# Mutating a minibinder against a MerR family protein

The target is a MerR family DNA-binding protein from the Terrabacteria group, or possibly one domain of it: MIHAVERTSGNQRRYRAADIEWVRFLLRLREIGMGIAGMRDYARLRARGESTLEERMELLEGLDADIDAQMARLQANQQALHEKIAIYKGQIEHRDSQRTATA

The starting design is a 79-residue minibinder: MSEELDRFMEIVLELAREKLSAEEIAAALIMIYAIAYASGDPREVERAKRFVESIRRYGKRHRPDLLREIDEILRVYDQ

The site mixes hydrophobic and charged surface. Binder helix 1 lies against target Y15, D19 and I20. Helix 2 covers the target's nonpolar V23, L26, L27 and M39, while helix 4 meets its I36 and R40. Target arginines, including R30 and R46, pair with acidic binder residues.

All structures and outcomes here are computed predictions, not laboratory measurements. Each round mutates the best design so far and is ranked against it, and mutations carry forward only when the variant ranks higher.

## Round 1: A27M

A27M ranks far lower than the starting design. The binder's small helix 2 alanine rests against target L26, and methionine may not fit there. That is an inference, since the variant has no reliable predicted pose.

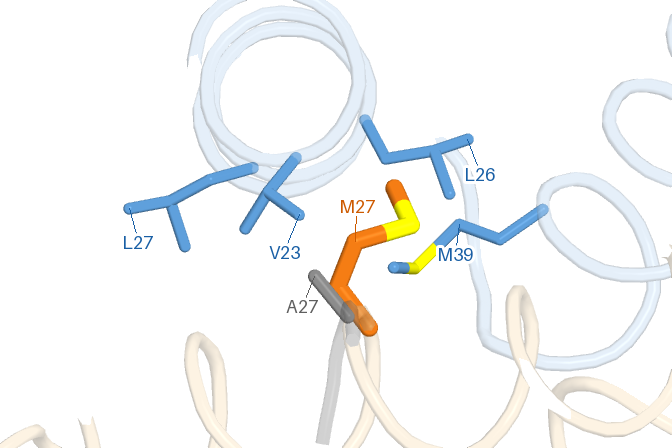
A27M overlaid on the earlier pose, with the old side chain gray, the new one orange, and target V23, L26, L27 and M39 blue. Throughout, dashed lines are the polar contacts of just the one model drawn; the discussion ignores those that don't recur across predictions.

## Round 2: F8Y+I11L+V76A

F8Y+I11L+V76A also ranks much worse. In the starting design, helix 1 residues F8 and I11 cover target Y15, D19, I20 and V23, while V76 on helix 4 touches target I36, A37 and R40. The changes look conservative, yet the complex becomes uncertain, and this round cannot separate their effects.

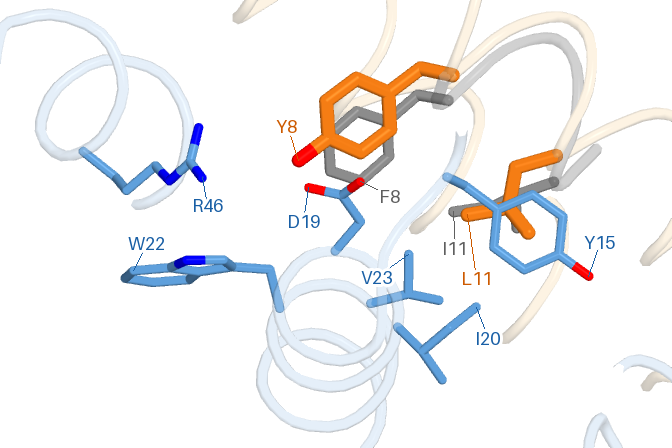
I11L and F8Y overlaid near target Y15, D19, I20 and V23.

## Round 3: V76A

On its own, V76A ranks far lower, with no dependable pose. Alanine could still make valine's backbone hydrogen bond to target R40, so the likelier loss is side-chain packing against target I36, A37 and R40. This mutation could account for the previous result.

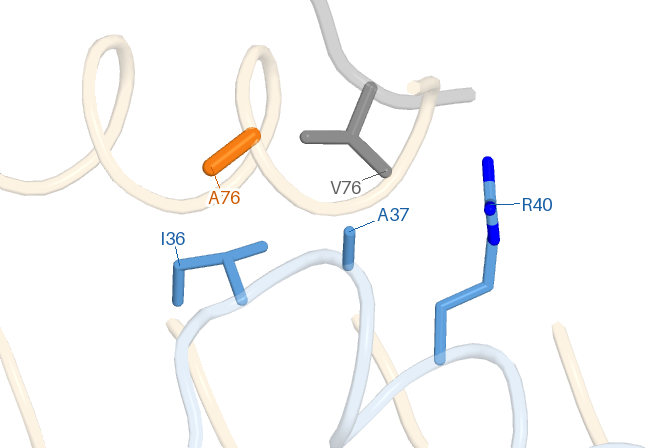
V76A overlaid near target I36, A37 and R40.

## Round 4: F8L+E10K+A38Y

With F8L+E10K+A38Y, the design ranks far worse. Helix 1 gives up a ring against target D19 and V23, along with a glutamate that hydrogen-bonds to the backbone of target R14 and Y15. On helix 2, tyrosine replaces an alanine touching target A47. Crowding or charge repulsion is plausible, but the binder cannot be placed well enough to tell.

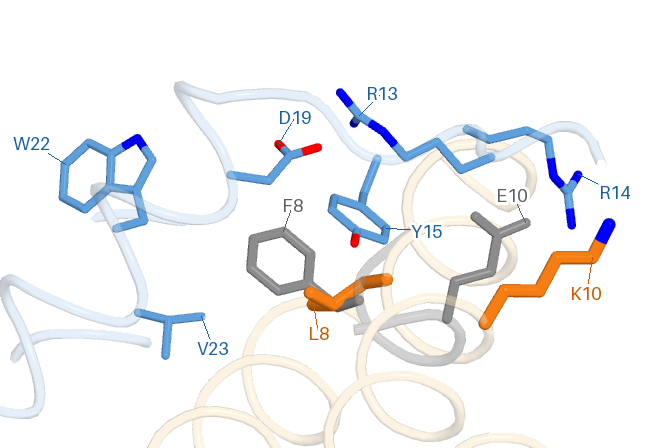
E10K and F8L overlaid near target R14, Y15, D19 and V23.

## Round 5: E4R+R7Y+I11M

E4R+R7Y+I11M, all on helix 1, ranks lower. M11 keeps isoleucine's packing partners, and Y7 trades arginine's salt bridge with target D19 for hydrogen bonds to that aspartate and the target's R16 backbone. R4 loses glutamate's bridge to target R46, and binder D6 loses its bridge to target R14. The new contacts may not make up for these missing charge pairs.

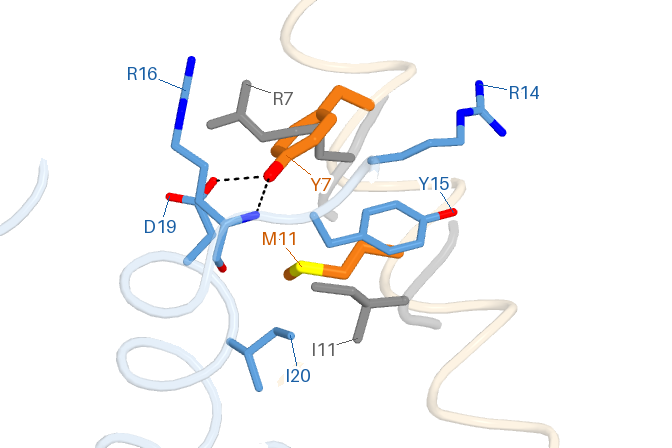
R7Y and I11M near target Y15, R16, D19 and I20, with the old binder laid onto the new pose.

## Round 6: E4V+A27W+Y77F

E4V+A27W+Y77F ranks far below the starting design and yields no trustworthy pose. It removes the acid paired with target R46, puts a large ring where alanine meets target L26, and strips the hydroxyl from the helix 4 tyrosine beside target R40. Crowding at binder position 27 would agree with round 1, though it is not isolated here.

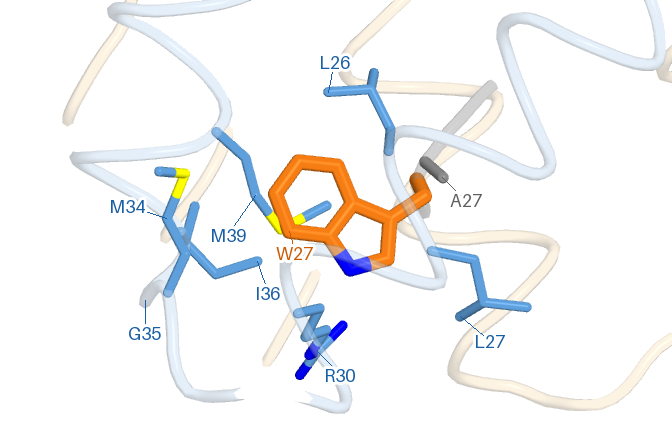
A27W overlaid near target L26, L27, I36 and M39.

## Round 7: E24P+E69I+I73R

E24P+E69I+I73R ranks much lower too. Proline may distort binder helix 2 where E24 meets target L27. On helix 4, E69I removes the partner of target R30, and I73R brings a charge to a nonpolar contact with target I36. With the pose unresolved, any of these could contribute.

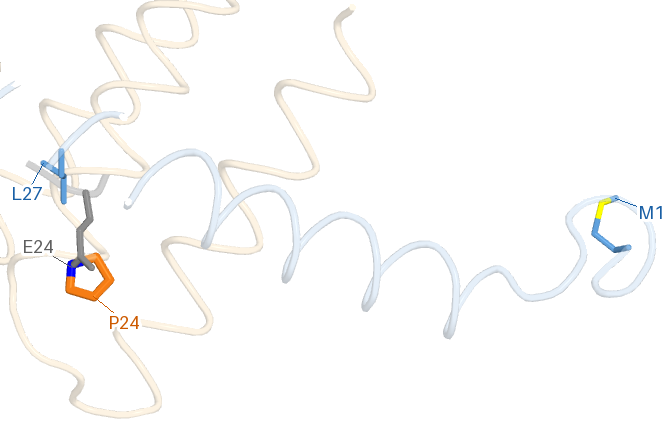
E24P with target M1 and L27.

## Round 8: E10A+E18R+A34G

E10A+E18R+A34G ranks higher and becomes the best design so far. On helix 1, A10 rests against target R14 without glutamate's hydrogen bonds, and position 18 makes no lasting contact before or after. On helix 2, G34 only grazes target A43, where alanine was packed.

Elsewhere, binder A27 gains contact with target L27, and binder D6 loses its salt bridge to target R14. These contacts do not clearly explain the gain, and all three mutations carry forward together.

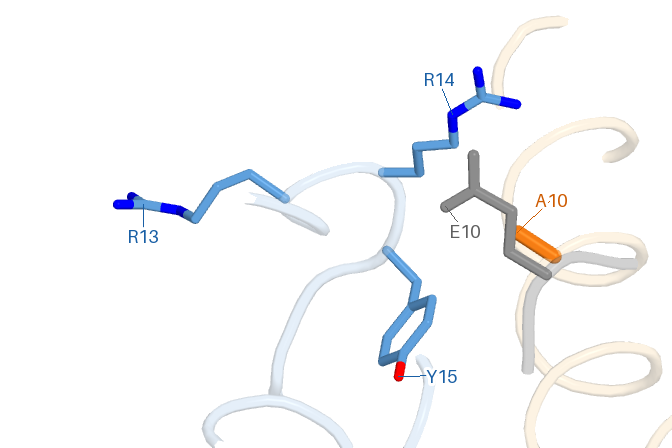
E10A with target R13, R14 and Y15.

## Round 9: E4M+E24N+I73M

Against that new best, E4M+E24N+I73M ranks far worse. Binder N24 and M73 still touch target L27 and I36, respectively, but M4 cannot form the salt bridge to target R46. The binder shifts, picking up other contacts while its A27, A28 and I30 lose packing against target L27, V23 and L26. A poorer seat for helix 2 may explain the drop.

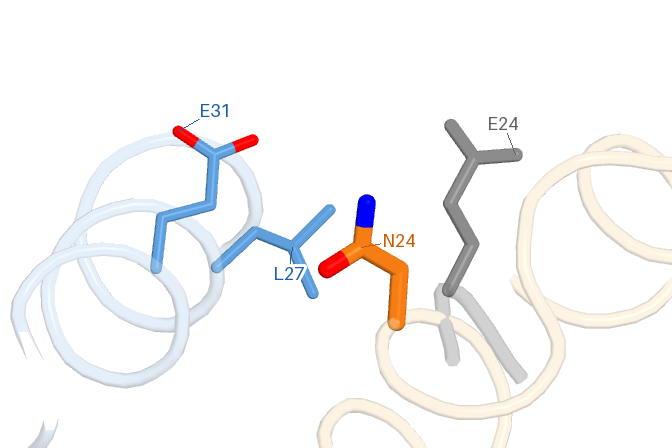
E24N with target L27 and E31.

## Round 10: A27K+I30T+M31D

A27K+I30T+M31D ranks far lower. The original helix 2 residues cover a largely hydrophobic surface that includes target W22, L26, L27 and M39. No reliable pose emerges, probably because burying charged and polar groups there costs them their interactions with water.

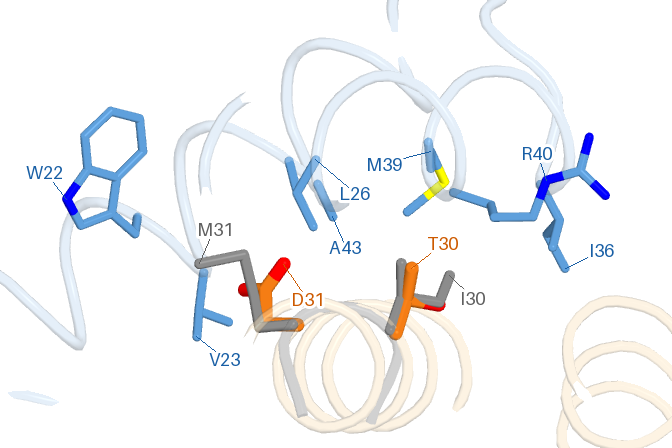
I30T and M31D overlaid near target W22, L26, M39 and A43.

## Round 11: F8Y

F8Y alone ranks better and joins the best design so far. Tyrosine keeps phenylalanine's packing against target D19 and V23 and adds a hydrogen bond to the D19 backbone, a likely source of the gain. Binder Y37 also comes into contact with target R44. The same mutation appeared in round 2, which shows how a poorly ranked combination can contain a change worth testing separately.

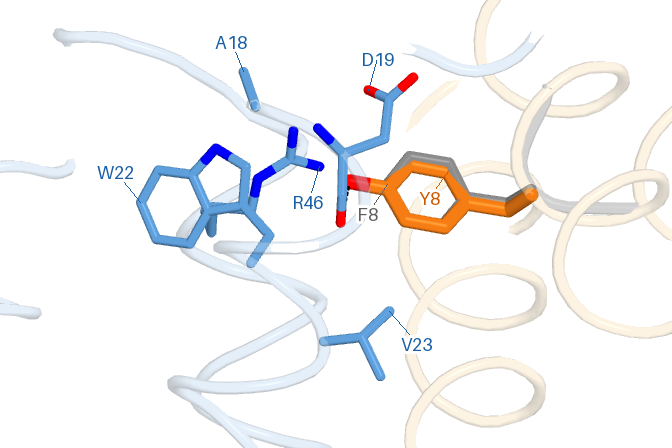
F8Y with target D19, W22 and V23.

## Round 12: Y8Q+L20F+Y77D

The Y8Q+L20F+Y77D variant ranks worse. Binder Q8 only brushes target D19, losing the ring's packing and hydrogen bond. Loop residue F20 now reaches target I20, and D77 forms a salt bridge with target R40, but binder E4 loses its bridge to target R46. The losses along helix 1 seem to outweigh the additions.

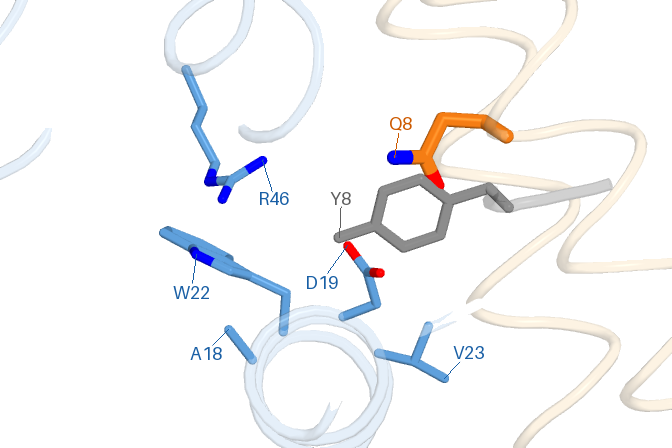
Y8Q with target D19, V23 and R46.

## Round 13: Y8R

Y8R ranks far lower, leaving the binder's placement uncertain. Arginine might look like a natural partner for target D19, but it removes the ring that also lies against target V23. Binder position 8 appears to favor aromatic packing over a possible charge pair.

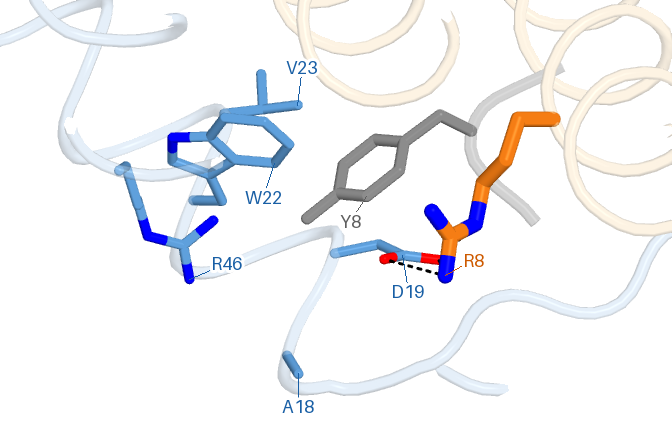
Y8R with target D19, W22, V23 and R46.

## Round 14: E72L

E72L ranks about level with the best design so far and is not kept. Glutamate and leucine both touch target I36 from helix 4, suggesting that this contact does not depend on charge.

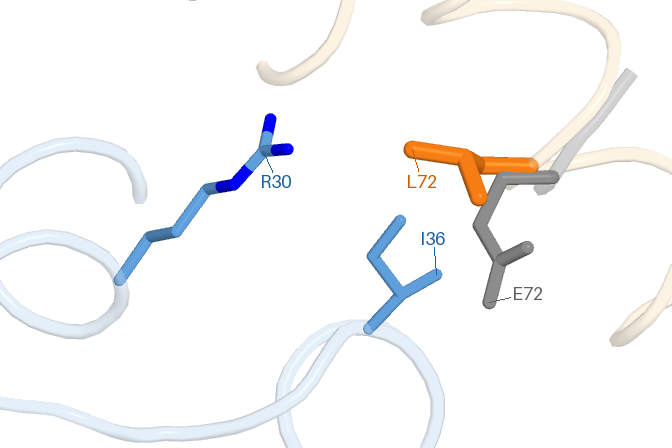
E72L with target R30 and I36.

## Round 15: M31R

With M31R, the design ranks much worse. The helix 2 methionine nestles against target W22, L26 and R46. Arginine would put a positive charge among hydrophobic groups and beside another arginine, a plausible mismatch, though there is no dependable pose to inspect.

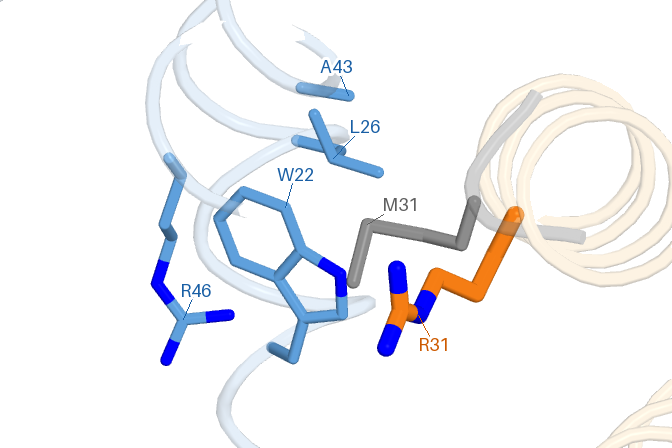
M31R with target W22, L26, A43 and R46.

## Round 16: E4I

E4I ranks far lower. Isoleucine makes no stable contact where glutamate formed a salt bridge with target R46. Binder Y8 also loses its hydrogen bond to target D19, and binder Y37 leaves target R44. Despite lying near the like-charged D19, the glutamate seems to help hold helix 1 in position.

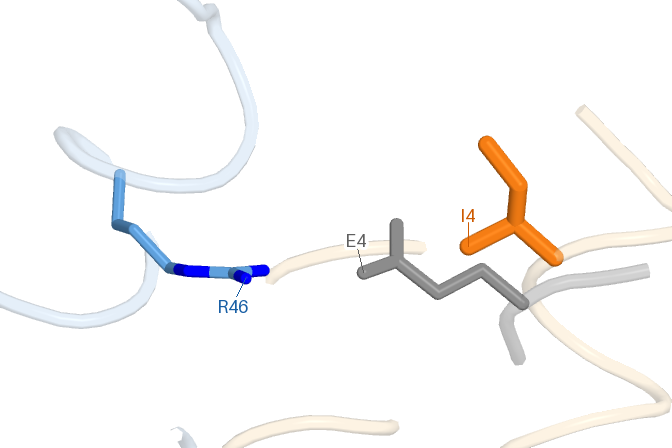
E4I with target R46.

## Round 17: L20M

L20M leaves the ranking essentially unchanged, so leucine stays. This binder loop residue goes from skimming target M1 to skimming target I2, and apparently contributes little either way.

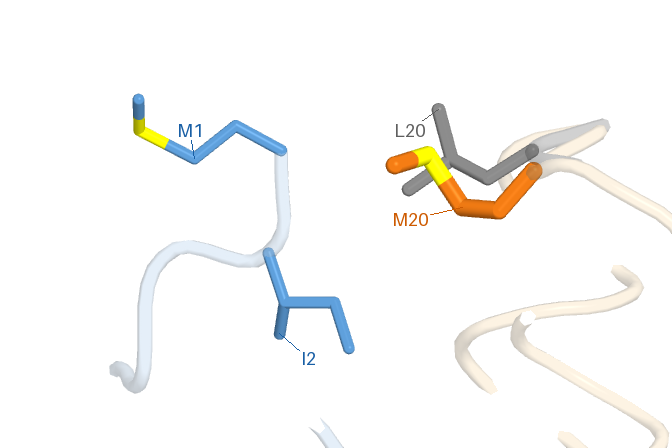
L20M with target M1 and I2.

## The final design

The overall best carries F8Y+E10A+E18R+A34G, ranks far higher than the start, and has a confidently predicted interface.

Its sequence is: MSEELDRYMAIVLELARRKLSAEEIAAALIMIYGIAYASGDPREVERAKRFVESIRRYGKRHRPDLLREIDEILRVYDQ

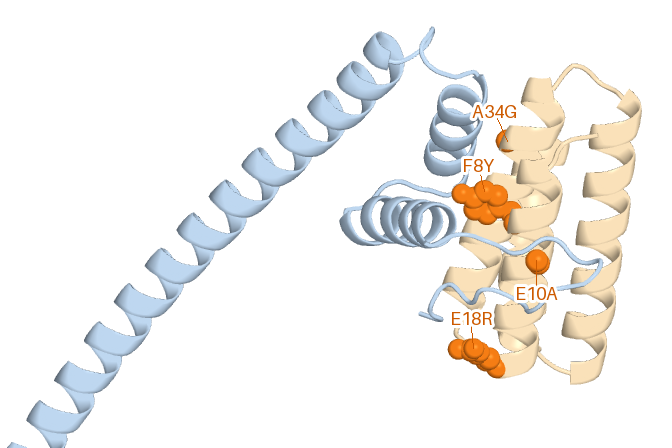
The final complex, with the target pale blue, the binder pale orange, and side chains that differ from the start as orange spheres.

## What this target wants from a binder

On binder helix 1, the predictions favor glutamate at position 4 to pair with target R46, and tyrosine at 8 to combine packing with a hydrogen bond to the target's D19 backbone. Binder R7 and I11 also sit in this patch, though neither is tested alone.

On helix 2, they favor a close nonpolar fit around target L26, with a small alanine at 27 and methionine at 31, alongside binder I30. On helix 4, they favor valine at 76 against target I36, A37 and R40. Binder positions 20 and 72 look more tolerant.

The changes to avoid, by these predictions, are bulk at 27, arginine at 8 or 31, loss of the acid at 4, and shrinking 76 to alanine.